The target was UPF0235 protein Mia14_0446.

Target sequence: MKILVSVIPNSRKSEVIKISDSSFKVKVDAPPVEGKANSRLITILSDYFNVPKSSITIVKGSLSKRKVIEIDDNILNK

Starting antibody Fv, numbered sequentially along each chain: VH: QVQLQESGPGLVKPSQTLSLTCSFSGFSMSSDEFIMGWIRQPSGKGLEWLAHIDYDDDKHYNPSLKSRLTISKDTSKNQVSLKITSVTAADTAVYFCAHEPVIPPYIDYWGQGTLVTVSS VL: DIQMTQSTSSLSASVGDRVTITCRASQSVYFFLNWYQQKPGKAVKLLIYYISSLHSGVPSRFSGSGSGTDYTLTISSLQQEDFATYFCQQEDNDILTFGQGTKLEIK

Predicted starting complex, target first:
């Protein structure tokens, strides 16, 4: 499944705010240096959706605060 | 109510610097949802995005024009400005100020535009 | 880097017609595909965002569709006030590009 994420970096604490079934605002408690904010974002989404980090891919907007994220929850063979 | 108004020189000579200012009201420049930008349209032609700037002073430019563009904001005046250096007749266009929320990524408000003509 | 092509620069139609305007992207566009309406002397208006979502106040005769690289704007029953120029637009890594526009003219 694919979702839209708007990242707010440098937040005091992490937070996922659901806007719709497919769009989210994510406050990231990391600086806006792409490597740090993107890695932290994947961790936050992994916890929020209860999926492995490896199932989460930034497919568009890796250099942007506005990203398309693919989540492959079929990786989980419960 | 969001309002955007462009201000520009009207006429600019070739090789000079074109300076544009957008005055706005109805939202905060310090909001984490602030994105303001510039788009132009030569007569009878399509729209060309130039630049935008967000609340965090992140700036992005059209790659084909980046070396000639500078976008800036002035928080005390509620203004966003664009400079284009070394202008030619190809820079003759109507210039629009534009507002974009961080999400969704669309332009929800456009100014009326200001015509700038580059001519001797 | 993504180019947007509107292959039809001008289209003639009559009031009441169903009109389809097309837009092609040079690469896959996920959610960030928008449509705008421009009339002379008026501010440009957002019509459609996220491919198919109507912006507030836009009449329901407007609809958007598409996936991958091919997108359409449809006006189900053309009204007098719909004669305008229509632009598709995408955004990728904070770089915005527009199609060339399709001018919709009275037949």
């Amino acid at each position: 499944m694919k979702i839209l994420v708007s990242v707010i970096p440098n937040s005091r604490k992490s937070e996922v705010i659901k806007i719709s079934d497919s769009s989210f605002k994510v406050k990231v408690d990391a600086p806006p240096v792409e490597g740090k904010a993107n890695s932290r974002l994947i961790t936050i989404l992994s916890d929020y959706f209860n999926v492995p980090k490896s199932s989460i891919t930034i497919v568009k907007g890796s250099l942007s605060k506005r990203k398309v994220i693919e989540i492959d929850d079929n990786i989980l063979n419960k | 109510q969001v309002q955007l108004q462009e201000s520009g020189p009207g006429l600019v000579k070739p090789s000079q610097t074109l300076s544009l200012t957008c005055s706005f009201s109805g939202f905060s420049m310090s909001s984490d949802e602030f994105i303001m930008g510039w788009i132009r349209q030569p007569s009878g032609k399509g729209l060309e995005w130039l630049a935008h700037i967000d609340y965090d002073d992140d700036k992005h430019y059209n790659p084909s024009l980046k070396s000639r563009l500078t976008i800036s904001k002035d928080t005390s005046k509620n203004q966003v400005s664009l400079k284009i250096t070394s202008v030619t007749a190809a820079d003759t266009a109507v210039y629009f100020c534009a507002h974009e929320p961080v999400i969704p990524p669309y332009i929800d408000y456009w100014g009326q535009g200001t015509l700038v003509t580059v001519s001797s | 880097d993504i180019q947007m092509t509107q292959s039809t620069s001008s289209l003639s139609a009559s009031v009441g017609d169903r009109v389809t305007i097309t837009c092609r992207a040079s690469q896959s566009v996920y959610f960030f595909l928008n449509w705008y309406q421009q009339k002379p002397g008026k501010a440009v208006k957002l019509l459609i965002y996220y491919i198919s979502s109507l912006h507030s106040g836009v009449p329901s005769r407007f609809s958007g569709s598409g996936s991958g690289t091919d997108y359409t704007l449809t006006i189900s029953s053309l009204q007098q006030e719909d004669f305008a120029t229509y632009f598709c637009q995408q955004e990728d890594n904070d770089i915005l590009t527009f199609g060339q526009g399709t001018k919709l003219e009275i037949k």

All structures and binding effects came from computed models of the complex, and none was measured.

## Mutant 1: light-chain 31

With light-chain Phe31→Tyr, affinity for the target was predicted to stay put. Both rings lay against target Lys2 and Val68, and tyrosine traded target Ile3 for Leu4. Neighbouring light-chain Tyr30 lost target Lys2 and Val68. The hydroxyl apparently added no net benefit, and the starting design remained the parent sequence.

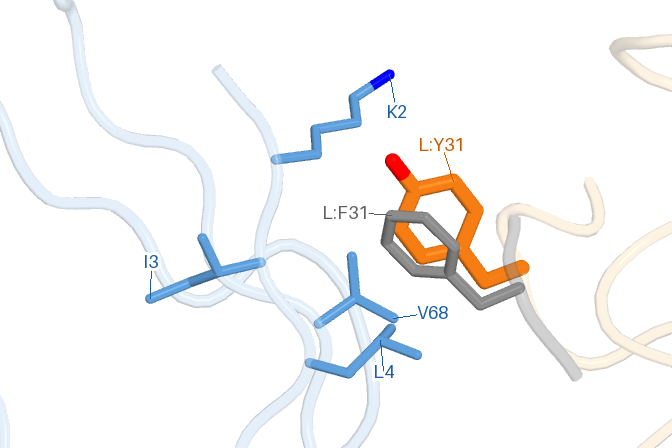
Light-chain Phe31→Tyr, with the old side chain gray, the new one orange, and target Lys2, Ile3, Leu4 and Val68 blue. These views use one predicted model apiece and draw its polar contacts as dashes; the text follows the consensus of the predictions, so the two can differ.

## Mutant 2: heavy-chain 56

With heavy-chain Asp56→Leu, the modelled antibody gripped the target worse. Aspartate had been one of three CDR-H2 acids forming salt bridges with target Lys65. Leucine rested against the lysine but could not pair with its charge, a likely reason for the decline. Aspartate was retained.

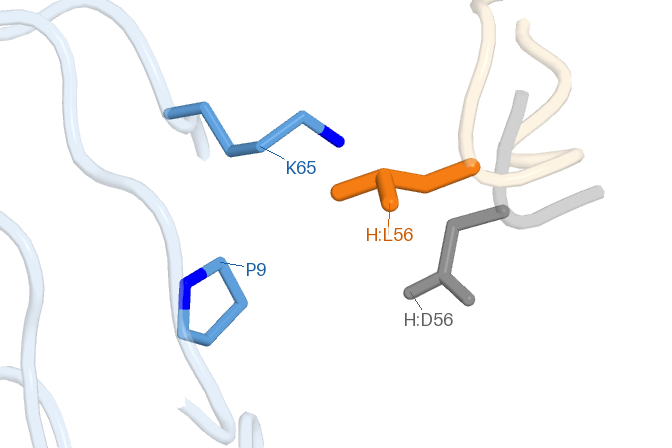
Heavy-chain Asp56→Leu beside target Pro9 and Lys65.

## Mutant 3: heavy-chain 32, 101 and 102

Predicted binding after heavy-chain Asp32→Leu + Pro101→Gly + Val102→Lys deteriorated. Leucine met target Ile8 more fully than aspartate had, but neither glycine nor lysine held a contact, whereas proline had grazed target Arg66 and valine had packed against it. A looser loop or a positive charge near that arginine may have hurt, though the changes were not separated. None was kept.

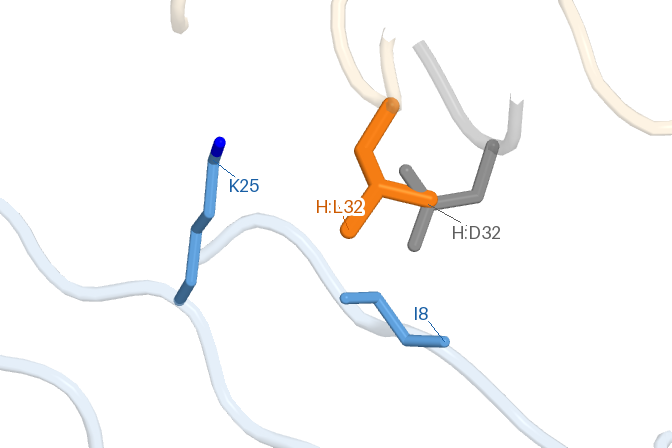
Heavy-chain Asp32→Leu with target Ile8 and Lys25.

## Mutant 4: light-chain 32

Given light-chain Phe32→Trp, affinity was expected to stay about level. The larger ring kept target Leu4, Arg66 and Val68 and added Lys60 and Lys67. Other contacts came and went, with heavy-chain Ile35 replacing Pro105 against target Arg66, so gains and losses may have cancelled. The parent sequence stood.

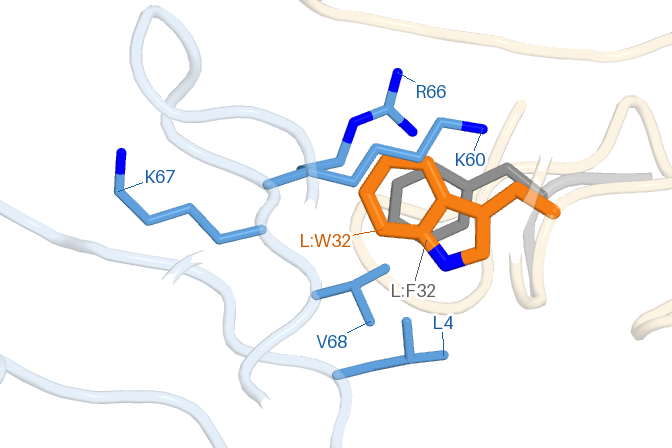
Light-chain Phe32→Trp among target Leu4, Lys60, Arg66, Lys67 and Val68.

## Mutant 5: heavy-chain 35, light-chain 31

With heavy-chain Ile35→Trp + light-chain Phe31→Tyr, the antibody was predicted to grip better. Tryptophan only brushed target Arg66, as isoleucine had. Tyrosine kept target Val68 but lost Lys2 and Ile3, and light-chain Tyr30 also shed contacts, so the contacts did not explain the gain. Tyrosine alone had been neutral, which pointed to tryptophan or the combination. Both entered the parent sequence.

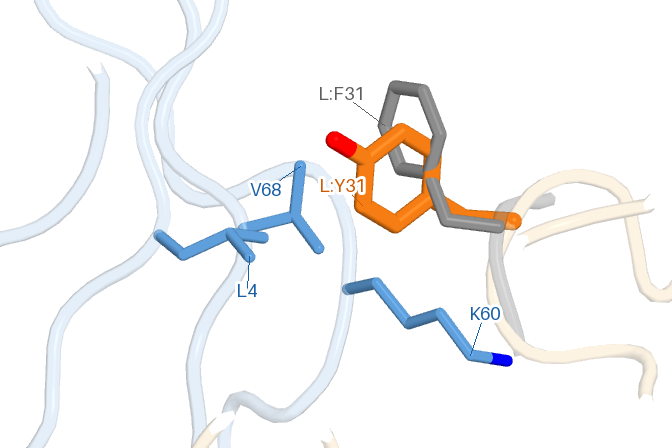
Light-chain Phe31→Tyr near target Leu4, Lys60 and Val68, with the old binder laid onto the new pose.

## Mutant 6: heavy-chain 55, light-chain 32 and 93

Computed binding after heavy-chain Tyr55→Phe + light-chain Phe32→Tyr + light-chain Asn93→Val deteriorated sharply. Asparagine had lain against target Gly61 and Leu63 and hydrogen-bonded to the backbone of Ser62 and Leu63. Valine, whose side chain cannot make such bonds, merely grazed target Ser64, and adjacent light-chain Asp94 lost its salt bridge to target Arg66. The new tyrosine kept target Leu4 but lost Lys60 and Val68, while the new phenylalanine settled against target Ile8. The lost polar contacts were a plausible cause, though not an isolated one, and the set was discarded.

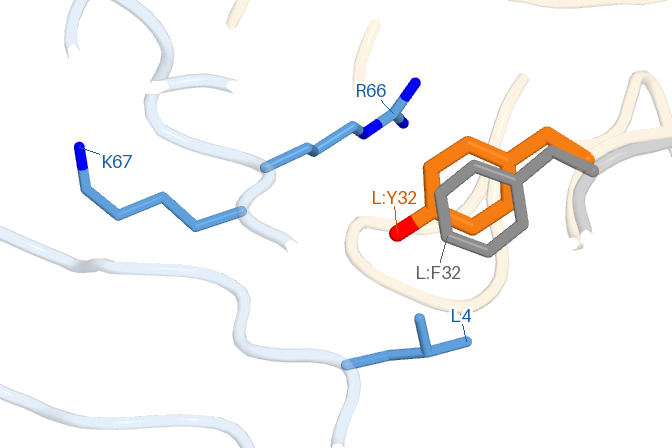
Light-chain Phe32→Tyr near target Leu4, Arg66 and Lys67, with the old binder superposed on the new pose.

## Mutant 7: heavy-chain 103, light-chain 50

Following heavy-chain Ile103→Val + light-chain Tyr50→Asn, affinity was predicted to decrease. Valine still reached target Leu4 and Ser6 but not Val5, and asparagine scarcely reached target Leu4, which the tyrosine ring had covered. Either smaller side chain could have weakened hydrophobic packing on this strand. Neither was adopted.

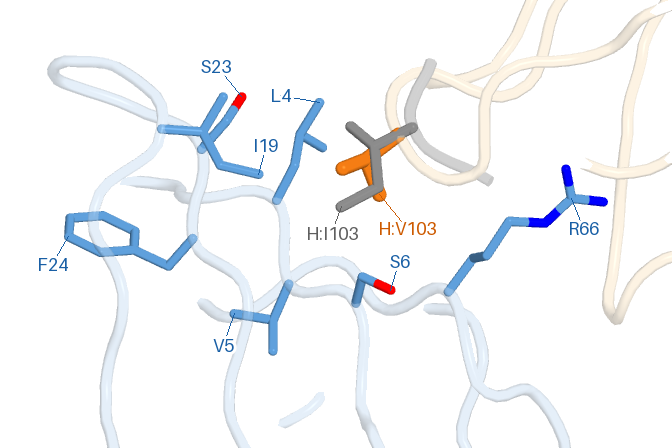
Heavy-chain Ile103→Val with target residues including Leu4, Val5, Ser6 and Arg66.

## Mutant 8: heavy-chain 100

With heavy-chain Glu100→Tyr, the predicted grip weakened. A salt bridge to target Arg66 became a packing contact, and heavy-chain Val102 lost its hold on that arginine. Light-chain Tyr30 regained target Val59 and Lys60, but this apparently did not make up for the missing charge pair. Glutamate stayed.

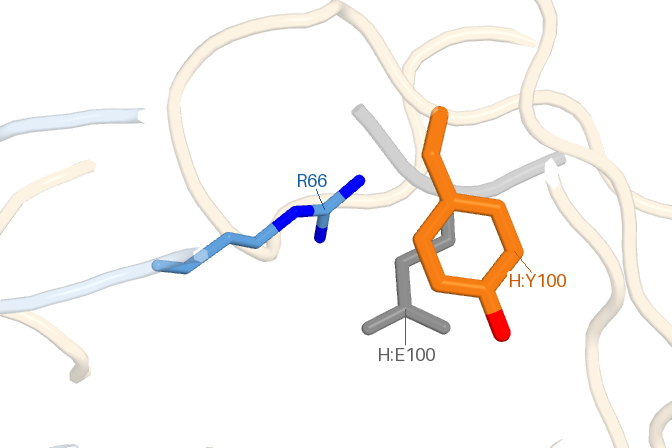
Heavy-chain Glu100→Tyr beside target Arg66.

## Mutant 9: heavy-chain 32 and 103, light-chain 94

Modelled binding after heavy-chain Asp32→Trp + heavy-chain Ile103→Asn + light-chain Asp94→Tyr deteriorated greatly. The mutant could not be placed reliably on the target, so its contacts were unknown. In the parent sequence, heavy-chain Asp32 had paired with target Lys25, light-chain Asp94 had engaged target Ser64 and Arg66, and the isoleucine had covered target Leu4 through Ser6. Removing both acids and a hydrophobic anchor together probably cost too much. The changes were dropped.

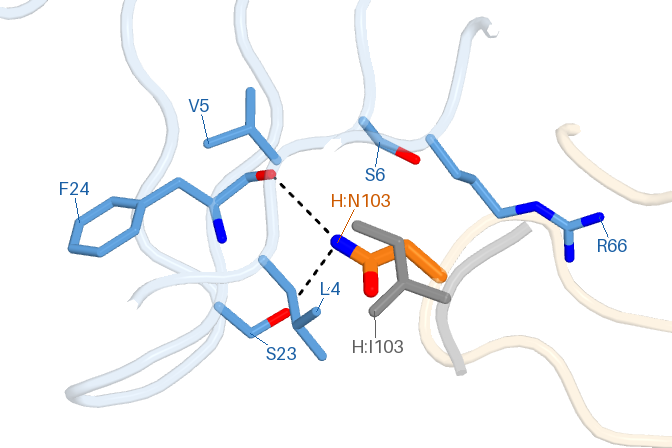
Heavy-chain Ile103→Asn with target residues including Leu4, Val5 and Ser6.

## Mutant 10: light-chain 30

Given light-chain Tyr30→Arg, affinity was expected to increase. Neither side chain touched the target consistently, so local contacts offered no explanation. Heavy-chain Trp35 now packed against target Arg66, suggesting an indirect effect. Arginine joined the parent sequence.

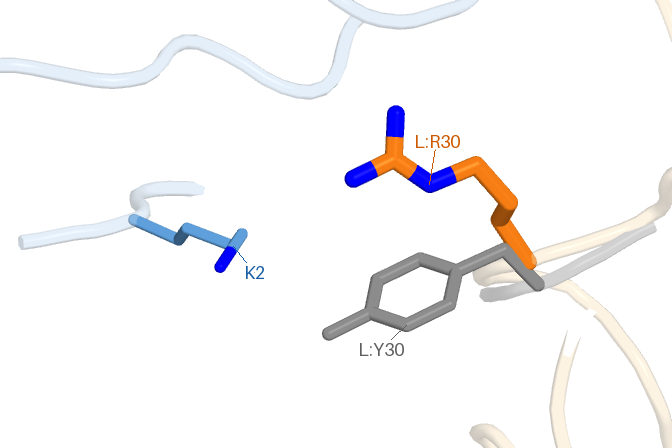
Light-chain Tyr30→Arg with target Lys2.

## Mutant 11: light-chain 32

With light-chain Phe32→Trp on this newer background, the modelled antibody gripped about the same. Both rings lay against target Leu4, Lys60 and Val68, while heavy-chain Asp32 lost its salt bridge to target Lys25. Extra bulk again seemed tolerated without benefit, and phenylalanine remained.

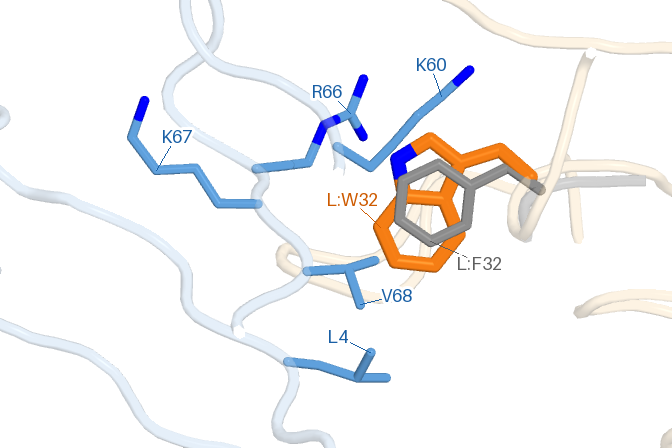
Light-chain Phe32→Trp beside target Leu4, Lys60, Arg66, Lys67 and Val68.

## Mutant 12: heavy-chain 105, light-chain 50 and 93

Predicted binding after heavy-chain Pro105→Leu + light-chain Tyr50→Ser + light-chain Asn93→His fell steeply. No dependable model of the complex emerged. Proline had rested on target Arg66, tyrosine on target Leu4, and asparagine had bonded to the backbone of target Ser62 and Leu63. The result echoed earlier declines involving the two light-chain positions, but no single change could be blamed. All were rejected.

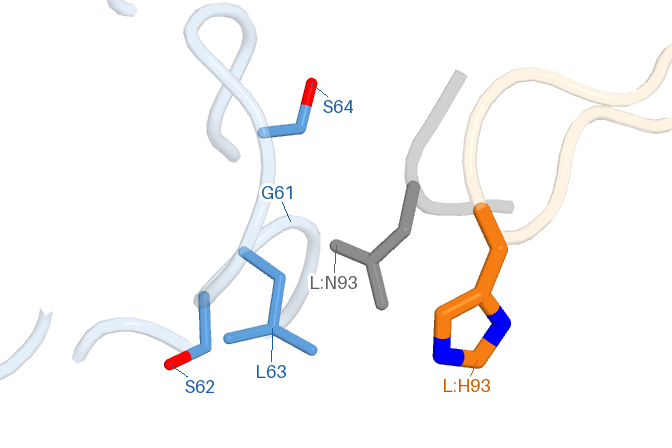
Light-chain Asn93→His with target Gly61, Ser62, Leu63 and Ser64.

## Mutant 13: light-chain 31

Following light-chain Tyr31→Trp, affinity was predicted to decrease. Tyrosine by now contacted target Lys2, Val59, Lys60 and Val68, and tryptophan met the same residues. The bulkier ring may have fitted less well, but the contacts did not show why. Tyrosine was retained.

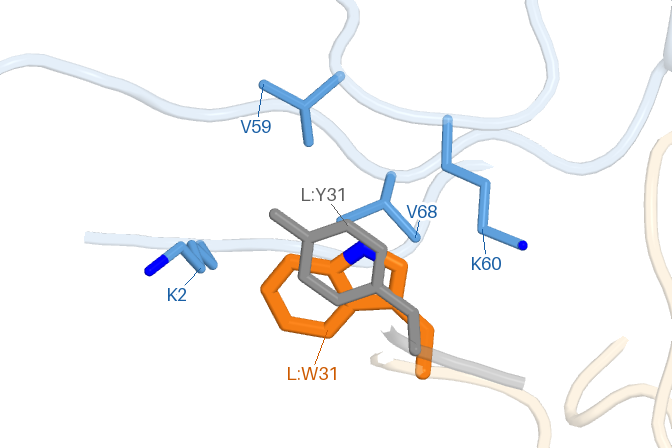
Light-chain Tyr31→Trp among target Lys2, Val59, Lys60 and Val68.

## Mutant 14: heavy-chain 33 and 101, light-chain 53

With heavy-chain Glu33→Asp + heavy-chain Pro101→Arg + light-chain Ser53→Arg, the computed grip improved. The shorter acid lost a faint contact with target Lys25, heavy-chain Arg101 skimmed target Arg66 as proline had, and light-chain Arg53 just reached target Leu4, where serine had made no lasting contact. These marginal contacts did not account for the gain. All three changes were carried forward.

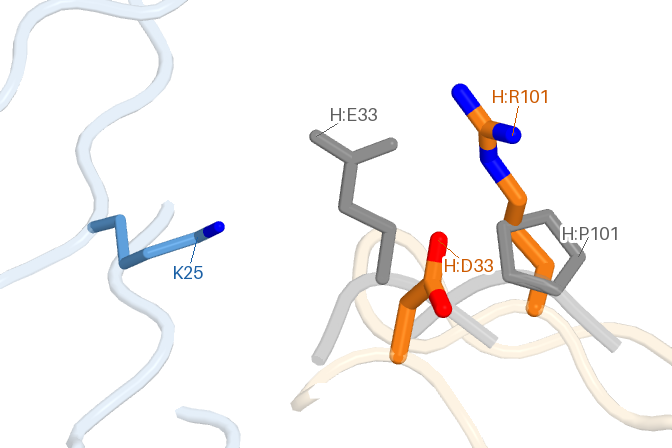
Heavy-chain Pro101→Arg + Glu33→Asp with target Lys25.

## Mutant 15: heavy-chain 102

Predicted binding after heavy-chain Val102→Gln remained comparable. Glutamine lay against target Arg66 as valine had. Heavy-chain Asp33 gained a salt bridge to target Lys25, perhaps offset by heavy-chain Ile103 losing target Val5 and Arg66. The parent sequence was unchanged.

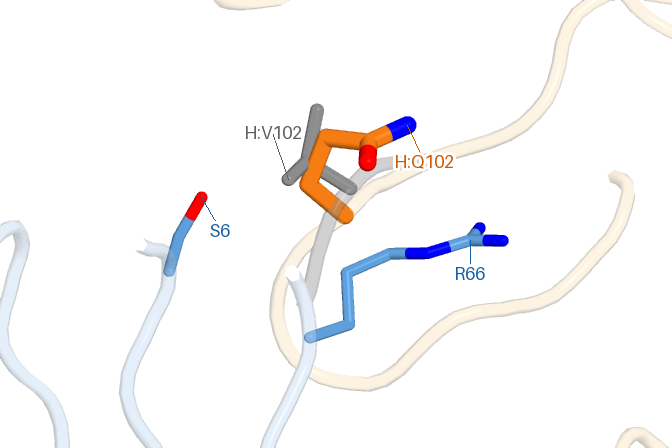
Heavy-chain Val102→Gln near target Ser6 and Arg66.

## Resulting design

The best design was mutant 14, predicted to bind far better than the start. It carried heavy-chain Glu33→Asp + Ile35→Trp + Pro101→Arg and light-chain Tyr30→Arg + Phe31→Tyr + Ser53→Arg.

Final sequence: VH: QVQLQESGPGLVKPSQTLSLTCSFSGFSMSSDDFWMGWIRQPSGKGLEWLAHIDYDDDKHYNPSLKSRLTISKDTSKNQVSLKITSVTAADTAVYFCAHERVIPPYIDYWGQGTLVTVSS VL: DIQMTQSTSSLSASVGDRVTITCRASQSVRYFLNWYQQKPGKAVKLLIYYISRLHSGVPSRFSGSGSGTDYTLTISSLQQEDFATYFCQQEDNDILTFGQGTKLEIK

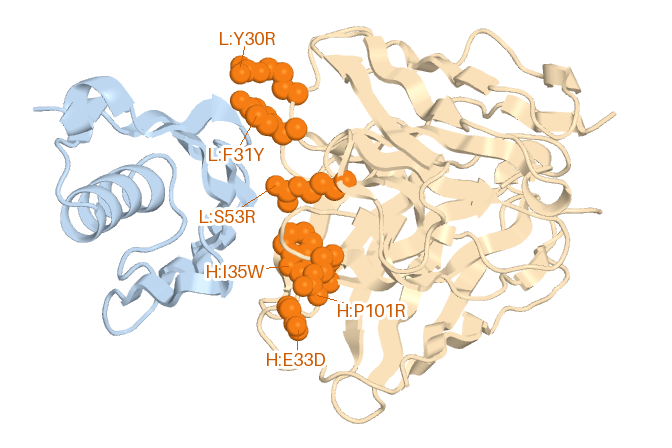
The final complex, with the target pale blue, the binder pale orange and side chains that differ from the start as orange spheres.

## What the predictions favored

The predictions favored acids facing the target's basic residues: heavy-chain Asp54, Asp56 and Asp58 at target Lys65; heavy-chain Glu100 and light-chain Glu91 and Asp94 at target Arg66; light-chain Asp92 at target Lys60; and heavy-chain Asp32 at target Lys25. Only heavy-chain Asp56 and Glu100 were tested singly.

Hydrophobic cover for the target strands around Leu4 and Val68 came from heavy-chain Ile103 and the rings of light-chain Tyr31, Phe32 and Tyr50, while light-chain Asn93 supplied an amide for the target's loop backbone. Predicted gains came around this core, with heavy-chain Trp35 and peripheral arginines, even though light-chain Arg30 ended up near the like charge of target Lys2.

The models disfavored hydrophobic replacements for the salt-bridging acids, tryptophan at light-chain 31, and combinations that replaced light-chain Asn93 or reduced the hydrophobic bulk of heavy-chain Ile103 or light-chain Tyr50.